The target was a putative restriction endonuclease domain-containing protein. Its site combined a stretch of β-strand with a neighboring helix and the loop leading into it, and the binder was a 65-residue minibinder.

Target sequence: MSVASFTHHNGPWTVPDVLSLPEDRTVRYELLGESLVMSPAPGLRHQRASFRLHVALDAAARAAGTPVEVLEAINVTLPSGLVVPDIVVADAGATAEDQASIDADAVQLVIELVSPGNKTMDRKLKPLLYAEAAIPHYWRLEFDPAPRLIISELDSGRYTETAIALPGTATRIETPFPFEIDPAGLARQ

Starting binder sequence: SSNIKEVKIKDSDGDEYTVVAKKVRGIPLANVIDLDGNPHPLAFKEDDTDDEIEDELPAGFTVIR

This is the structural model for those sequences.
Amino acid sequence: MSVASFTHHNGPWTVPDVLSLPEDRTVRYELLGESLVMSPAPGLRHQRASFRLHVALDAAARAAGTPVEVLEAINVTLPSGLVVPDIVVADAGATAEDQASIDADAVQLVIELVSPGNKTMDRKLKPLLYAEAAIPHYWRLEFDPAPRLIISELDSGRYTETAIALPGTATRIETPFPFEIDPAGLARQ
Amino acid sequence: SSNIKEVKIKDSDGDEYTVVAKKVRGIPLANVIDLDGNPHPLAFKEDDTDDEIEDELPAGFTVIR
């Protein structure tokens, strides 16, 4: 399937339209407002970091006895459309069935790993959409010049940065469950 | 237009294109197809300079002015 086959659409895109698109492992589809957004597959550094962070979060959630599931690149339905966050921490009850998407009200934490060409989307646009959906926690991993994890918490309809995990030191984060991370190892080859 | 931002760009061969970005929550948002044929989402701040917009473009594209 080529990219050209999705550049034409009669009328505004809807969430059902996007969920009905044929699978293409080379493209990630999101609906932001009424606009279809197509993103390329992530690079190796992104994939290493995503896997390592996922494993660490899953282990921490299990150790805390928190009834959540950590998932990568799943569809999340927002009031504003449909997103595919790099990592999602969702209520375990909402993930019991094998379904195409979950609702934002079941999501505790969304994490975006910032790509070179998506900085404004991850730093500005997506946090606005996630806050409107009332997602309690938003984290952003920045790679350059060195990996760091920015921790944000929803407060009065906006995210406030409450911590930054810098490389070379383990940082403890208490919400949504106790978690400790030194981001230096996330992107390392 | 109040809900649209247009940006003129060119590729490394000098071919020119107009990117039509539709604002989502005040942030212009579009897709550009890179020189390898892959989609590239493009979002930028309303007050970004041409140089700042150019930093968001895929490799091989520059802003015209």
């Amino acid at each position: 399937m080529s990219v050209a086959s999705f550049t034409h659409h009669n009328g505004p895109w809807t969430v059902p339209d996007v969920l009905s698109l044929p699978e293409d492992r080379t493209v990630r589809y999101e609906l932001l407002g009424e606009s279809l957004v197509m993103s390329p597959a992530p690079g190796l550094r992104h994939q290493r970091a995503s896997f390592r962070l996922h494993v660490a979060l899953d282990a921490a959630a299990r150790a805390a006895g928190t009834p959540v599931e950590v998932l990568e690149a799943i569809n999340v339905t927002l009031p504003s459309g449909l997103v595919v966050p790099d990592i999602v921490v969702a209520d375990a009850g909402a993930t019991a069935e094998d379904q195409a998407s979950i609702d934002a009200d079941a999501v505790q934490l969304v994490i975006e790993l910032v790509s070179p060409g998506n900085k404004t989307m991850d730093r500005k646009l997506k946090p606005l959409l996630y806050a409107e959906a009332a997602i309690p926690h938003y984290w952003r991993l920045e790679f350059d010049p060195a990996p760091r994890l920015i921790i944000s918490e929803l407060d009065s309809g906006r995210y406030t940065e409450t911590a930054i995990a810098l490389p070379g030191t383990a940082t403890r984060i208490e919400t949504p469950f106790p978690f400790e991370i030194d981001p230096a190892g996330l992107a390392r080859q | 237009s109040s809900n649209i931002k247009e940006v003129k760009i060119k590729d490394s061969d000098g071919d020119e294109y107009t990117v039509v970005a539709k604002k989502v929550r005040g942030i212009p948002l579009a897709n550009v197809i890179d020189l390898d044929g892959n989609p590239h989402p493009l979002a930028f701040k309303e007050d970004d300079t041409d140089d700042e917009i150019e930093d968001e473009l895929p490799a091989g594209f520059t802003v015209i002015r």

On the target, L32, V37 and M38 lay on the strand side of the site, and T120, M121, K124, L125 and E132 on the helical side. Each step mutated the best binder so far, called the reference. Nothing was measured in the laboratory: all structures and effects on binding were computed.

## Step 1: position 56

The first mutation was E to M at position 56, in the binder's helix, where glutamate hydrogen-bonded to target T120. It was predicted to weaken binding greatly and was discarded. No reliable complex emerged, plausibly because methionine cannot supply that polar bond.

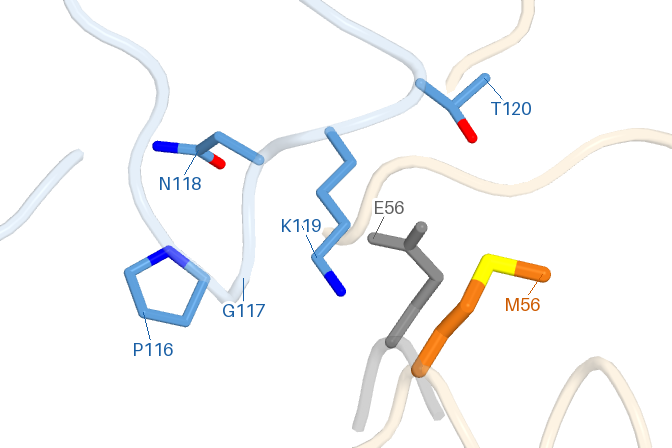
E to M at position 56, overlaid on the earlier pose near target T120, with the old side chain gray, the new one orange and target residues blue. The close-ups each come from a single predicted structure, whose polar contacts are dashed; some don't hold up in repeat predictions, and the text doesn't count them.

## Step 2: positions 24 and 29

V to T at position 24 accompanied L to V at position 29. Both original strand residues rested against target L32, with V24 also reaching target L125 and L29 target V37. Introducing the pair sharply lowered predicted affinity, and the binder could not be placed reliably. Added polarity or lost bulk may have spoiled this hydrophobic patch.

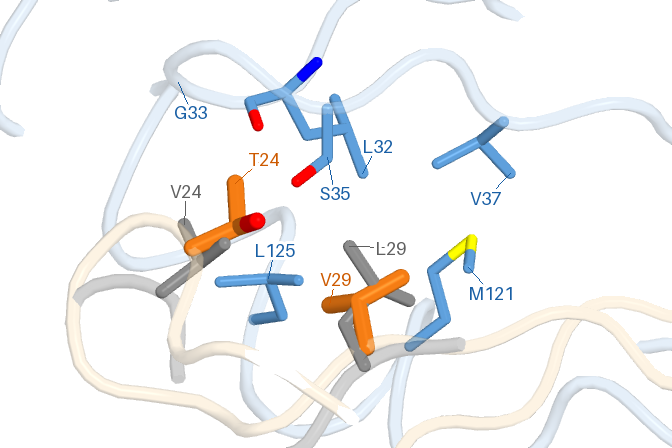
V to T at position 24 and L to V at position 29, overlaid on the earlier pose near target L32, V37 and L125.

## Step 3: positions 22, 25, 40 and 44

This step combined K to R at position 22, R to M at 25, H to S at 40 and F to V at 44. Binder K22 and R25 had formed salt bridges with target E34 and E132, respectively; the other two made marginal contact. With these mutations, modelled association seemed to deteriorate severely, leaving no credible pose. Losing the E132 bridge was one possible cause.

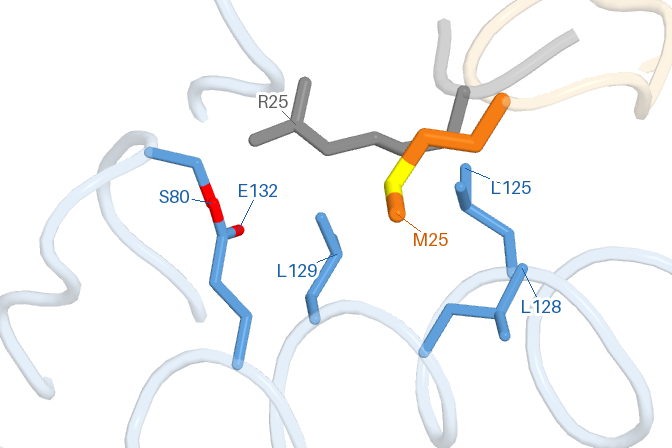
R to M at position 25, with target L125, L129 and E132.

## Step 4: position 56

E to T at position 56 replaced the partner of target T120 with a short polar residue. Relative to the reference, it seemed to disfavor predicted complex formation strongly. The binder's placement was uncertain; threonine can hydrogen-bond, but probably lacked the reach.

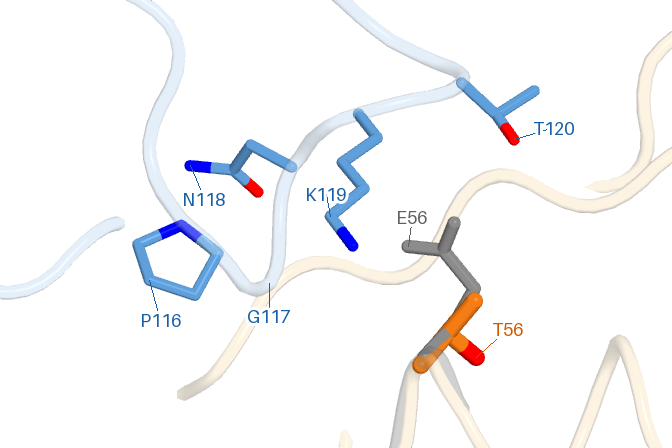
E to T at position 56, overlaid on the earlier pose near target K119 and T120.

## Step 5: positions 40 and 43

H to W at position 40 and A to S at 43 altered the binder's fourth strand. H40 had grazed target M38 and G117, while A43 lay against target T120 and M121, its backbone hydrogen-bonded to T120. The mutations greatly weakened computed binding, and no dependable pose remained. Either tryptophan's bulk or serine's polarity might have been responsible.

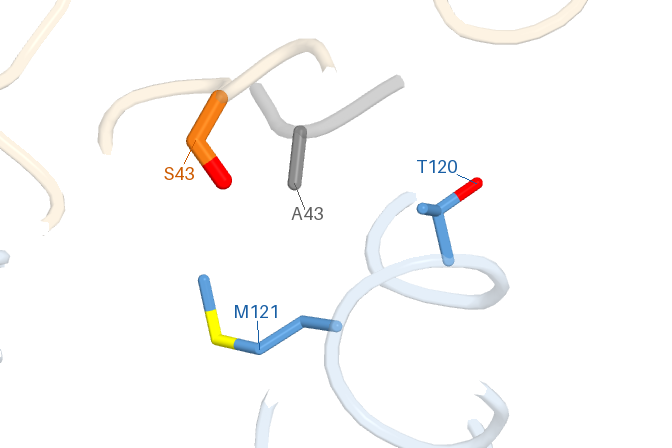
A to S at position 43, overlaid on the earlier pose near target T120 and M121.

## Step 6: position 39

P to F at position 39 enlarged a fourth-strand residue that touched target V27 and M38. Introducing it kept predicted affinity about the same, so the reference stood. Phenylalanine retained only the M38 contact, while binder N31 gained a hydrogen bond to the backbone of target L36, perhaps offsetting the loss.

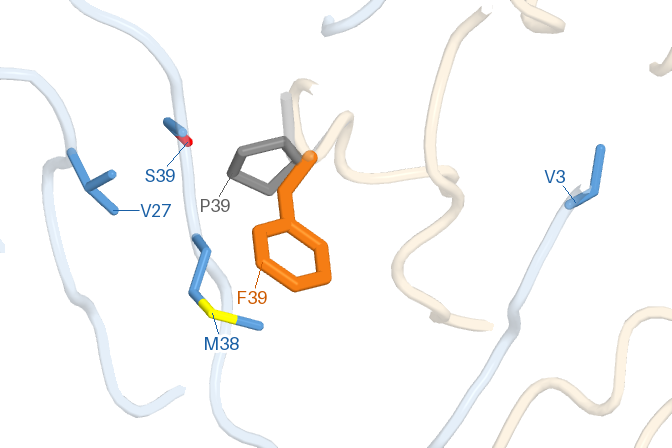
P to F at position 39, with target V27 and M38.

## Step 7: position 56

E to K at position 56 reversed the charge of the residue bonded to target T120. With lysine, modelled association seemed to deteriorate sharply, and no trustworthy pose was found. Lysine cannot accept a hydrogen bond, which this position may have required.

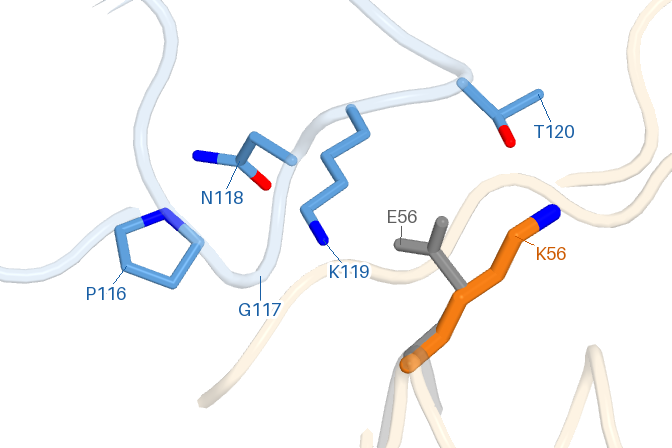
E to K at position 56, overlaid on the earlier pose near target K119 and T120.

## Step 8: positions 25, 41, 56 and 62

The mutations were R to D at position 25, P to S at 41, E to S at 56 and T to E at 62. Binder R25 and E56 had engaged target E132 and T120; P41 had touched target V37, S39 and M121; T62 had no lasting contact. Relative to the reference, the set seemed to disfavor computed complex formation. The pose was unresolved, but aspartate could have repelled target E132, and serine fallen short of target T120.

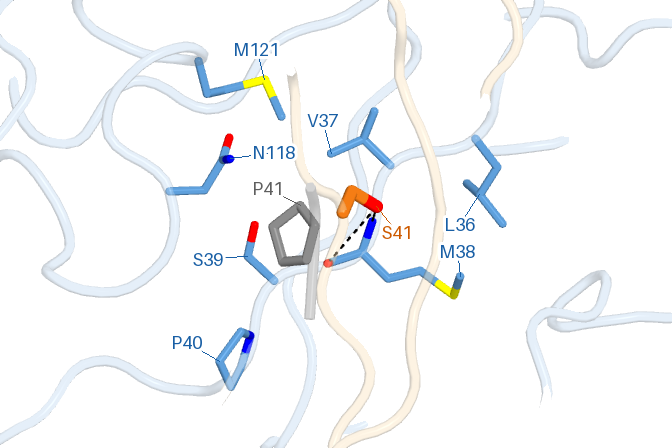
P to S at position 41, with target V37, S39 and M121.

## Step 9: positions 22 and 49

K to R at position 22 came with T to S at 49. The lysine had bridged to target E34, whereas the loop threonine had no stable partner. The pair improved predicted binding and entered the reference. Binder R22 lost the bridge and only brushed target S35, and S49 stayed unengaged, so the contacts did not explain the gain.

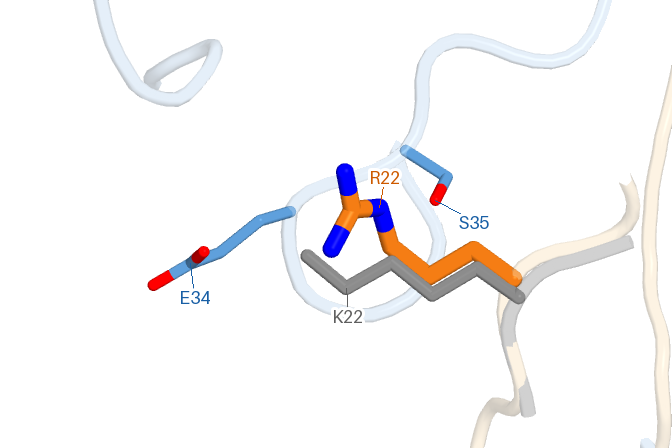
K to R at position 22, with target E34 and S35.

## Step 10: positions 25, 39, 41 and 43

R to D at position 25 joined P to I at 39, P to V at 41 and A to T at 43. The arginine had paired with target E132, and the others covered a surface including target M38 and M121. Introducing these mutations greatly lowered expected affinity, with no reliable placement. Charge repulsion or crowding by β-branched side chains could have contributed.

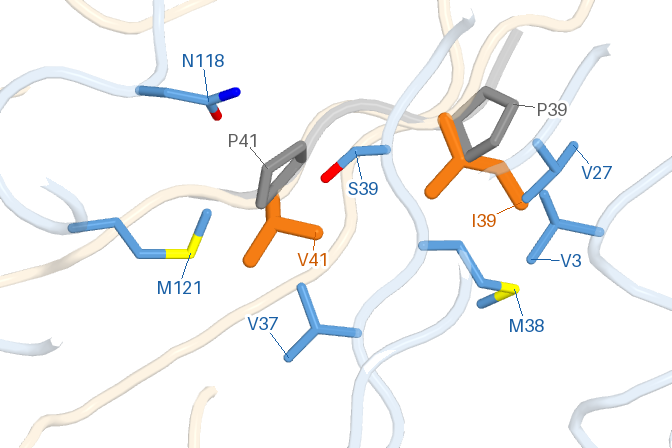
P to V at position 41 and P to I at position 39, overlaid on the earlier pose near target V27, M38 and M121.

## Step 11: positions 27, 33, 39 and 41

This step made I to E at position 27, I to V at 33, P to Q at 39 and P to E at 41. Binder I27 had leaned on target K124 and L125, I33 had skimmed target V3, and both prolines met target M38. Modelled association seemed to deteriorate badly. No convincing complex formed, possibly because burying charges against largely nonpolar surfaces is costly.

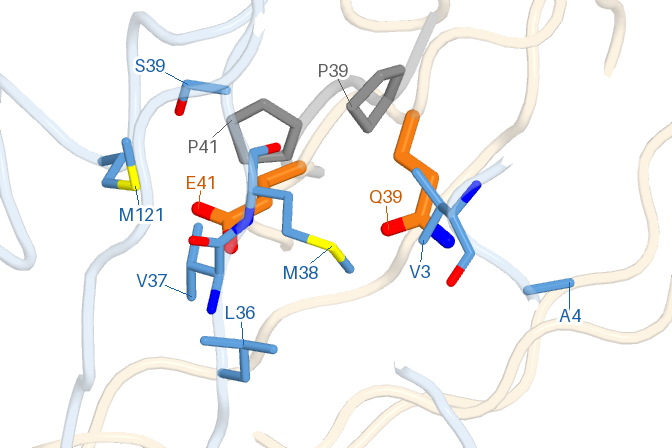
P to E at position 41 and P to Q at position 39, overlaid on the earlier pose near target V37, M38 and M121.

## Step 12: position 40

H to N at position 40 changed a residue that only grazed target M38. Relative to the reference, it seemed to disfavor predicted complex formation strongly, leaving the pose undetermined. So slight a contact did not account for the loss.

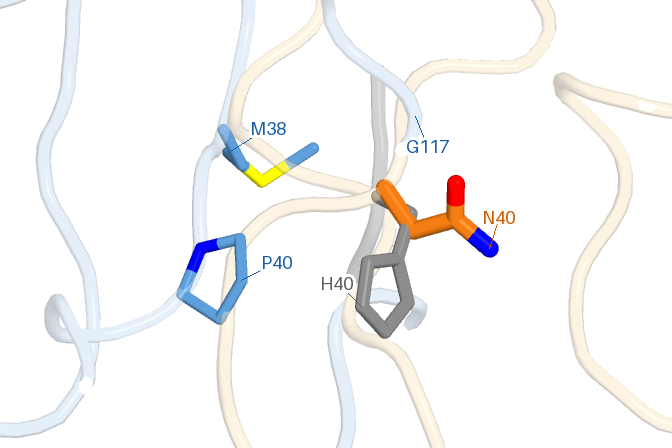
H to N at position 40, overlaid on the earlier pose near target M38, P40 and G117.

## Step 13: positions 24, 25, 45 and 56

The mutations were V to M at position 24, R to M at 25, K to W at 45 and E to L at 56. The valine had touched target L32 and L125, the arginine bridged to target E132, and the lysine brushed target T120, which the glutamate hydrogen-bonded. Together the mutations greatly weakened computed binding. No credible pose survived, perhaps because the polar links at binder positions 25 and 56 were removed.

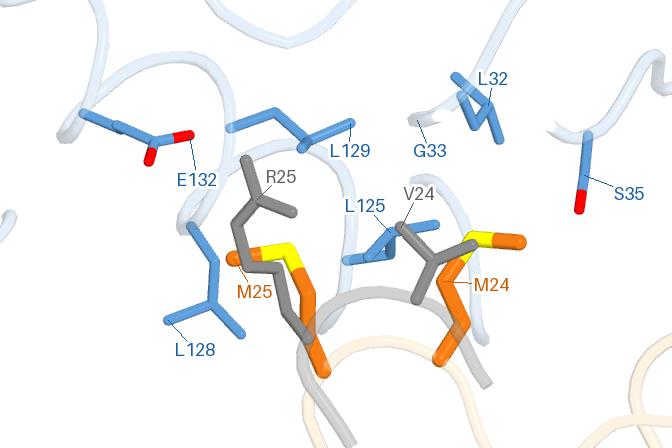
R to M at position 25 and V to M at position 24, with target L32, L125 and E132.

## Step 14: position 45

K to E at position 45 reversed the charge of a loop residue in faint contact with target T120. Introducing it greatly raised predicted affinity, and it was carried forward. Glutamate settled against target K124, suggesting that attraction had replaced repulsion between lysines, although no salt bridge was seen.

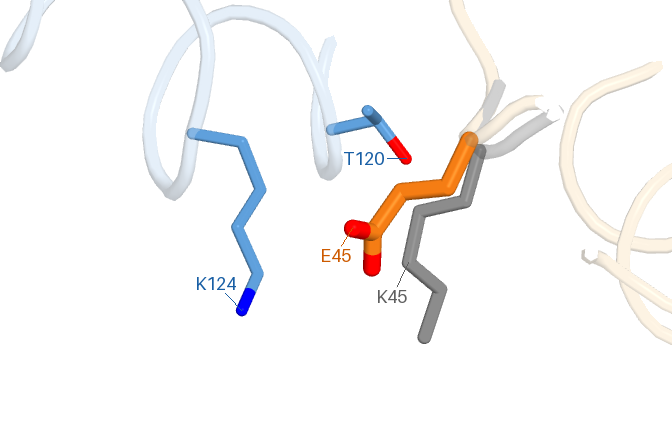
K to E at position 45, with target T120 and K124.

## Step 15: positions 1, 22, 28 and 56

S to P at position 1, R to K at 22, P to Y at 28 and E to Q at 56 came together. Binder S1 and P28 had no lasting contacts, R22 grazed target S35, and E56 hydrogen-bonded to target T120. With these mutations, modelled association seemed to improve, giving a new reference.

Glutamine kept the T120 bonds, added one to the backbone of target K119 and touched target G117. Its amide, both donor and acceptor, may have suited this site, though its effect was not isolated. Elsewhere, binder I27 exchanged target K124 for T120, binder H40 reached target P40, and binder V24 lost target L125.

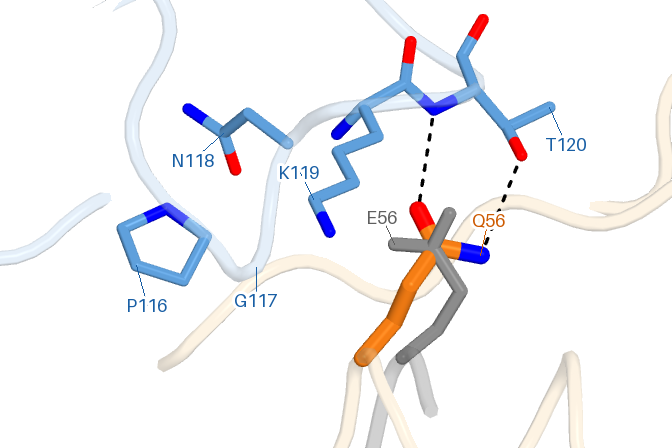
E to Q at position 56, with target G117, K119 and T120.

## Step 16: position 29

L to E at position 29 put a charge where leucine had met target L32 and L125. Relative to the reference, it seemed to disfavor computed complex formation strongly. The binder adopted a different pose, with E29 against target P12, probably because the hydrophobic patch could not accommodate a carboxylate.

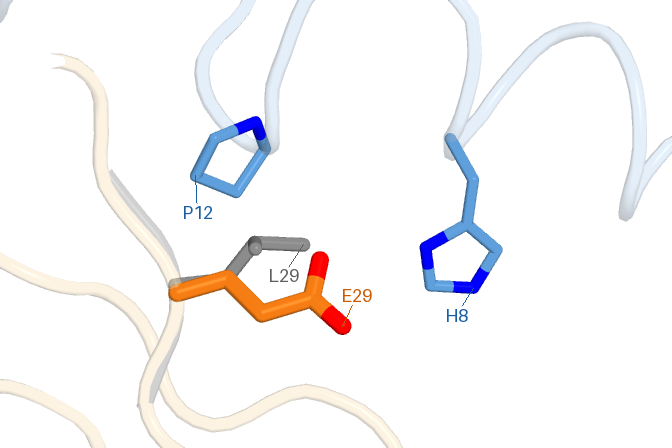
L to E at position 29, with the old binder overlaid on the new pose near target H8 and P12.

## Step 17: positions 25, 43, 48 and 56

This step combined R to S at position 25, A to K at 43, D to F at 48 and Q to R at 56. The original arginine had bridged to target E132, and the others touched target T120, the aspartate only lightly. The set was predicted to weaken binding severely and gave no dependable pose. The lost bridge, or bulky cations near target T120, might explain this.

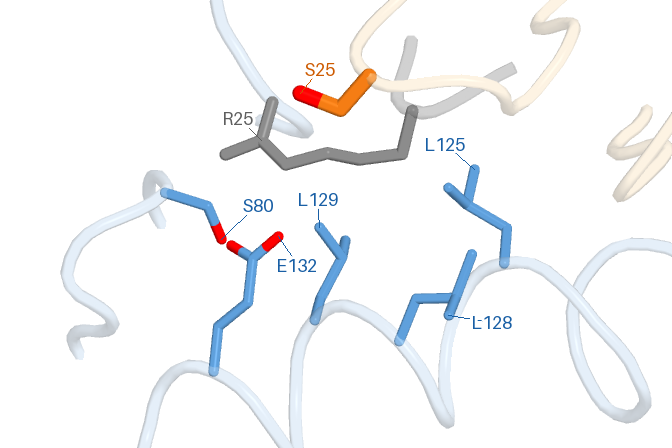
R to S at position 25, overlaid on the earlier pose near target L125, L129 and E132.

## Step 18: position 41

P to G at position 41 removed a ring that lay against target V37, S39 and M121. Introducing glycine left predicted affinity roughly unchanged, and it was not retained. A new main-chain hydrogen bond with the backbone of target M38 may have compensated for the lost packing.

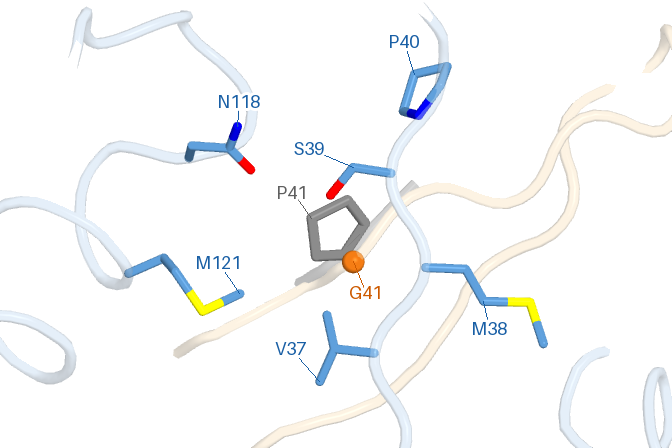
P to G at position 41, with target V37, M38 and M121.

## The resulting design

The best design was that of step 15, predicted to bind far better than the start. It carried S to P at position 1, P to Y at 28, K to E at 45, T to S at 49 and E to Q at 56; position 22 had reverted to lysine.

Final binder sequence: PSNIKEVKIKDSDGDEYTVVAKKVRGIYLANVIDLDGNPHPLAFEEDDSDDEIEDQLPAGFTVIR

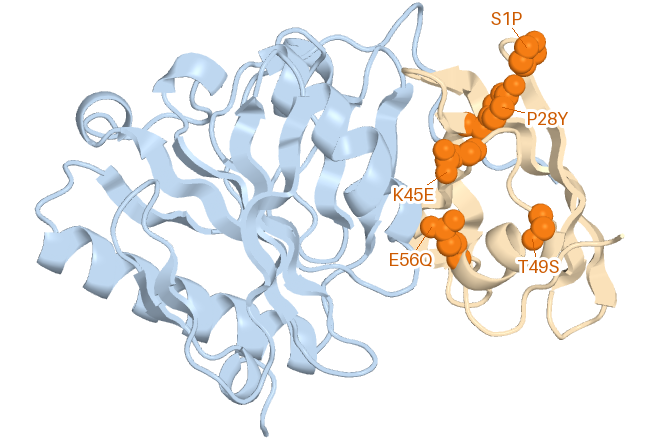
The final complex, with the target pale blue, the binder pale orange and side chains differing from the start as orange spheres.

The predictions favored a hydrophobic center flanked by polar contacts. Nonpolar binder residues V24, I27 and L29 covered target L32 and L125, while binder P39, P41 and A43 lay across target V37, M38 and M121, and binder N31 bonded to the target's strand backbone. Phenylalanine was tolerated at binder position 39 and glycine at 41, but histidine was best kept at 40.

At the edges, the predictions favored glutamine or glutamate at binder position 56, long enough to hydrogen-bond to target T120. They preferred glutamate to lysine at 45, near target K124, although that contact was not among the final complex's main ones. Arginine at 25 appeared worth keeping opposite target E132, but was never replaced alone. They argued against charge in the hydrophobic center, especially at binder position 29, and against short, nonpolar or positive side chains at 56.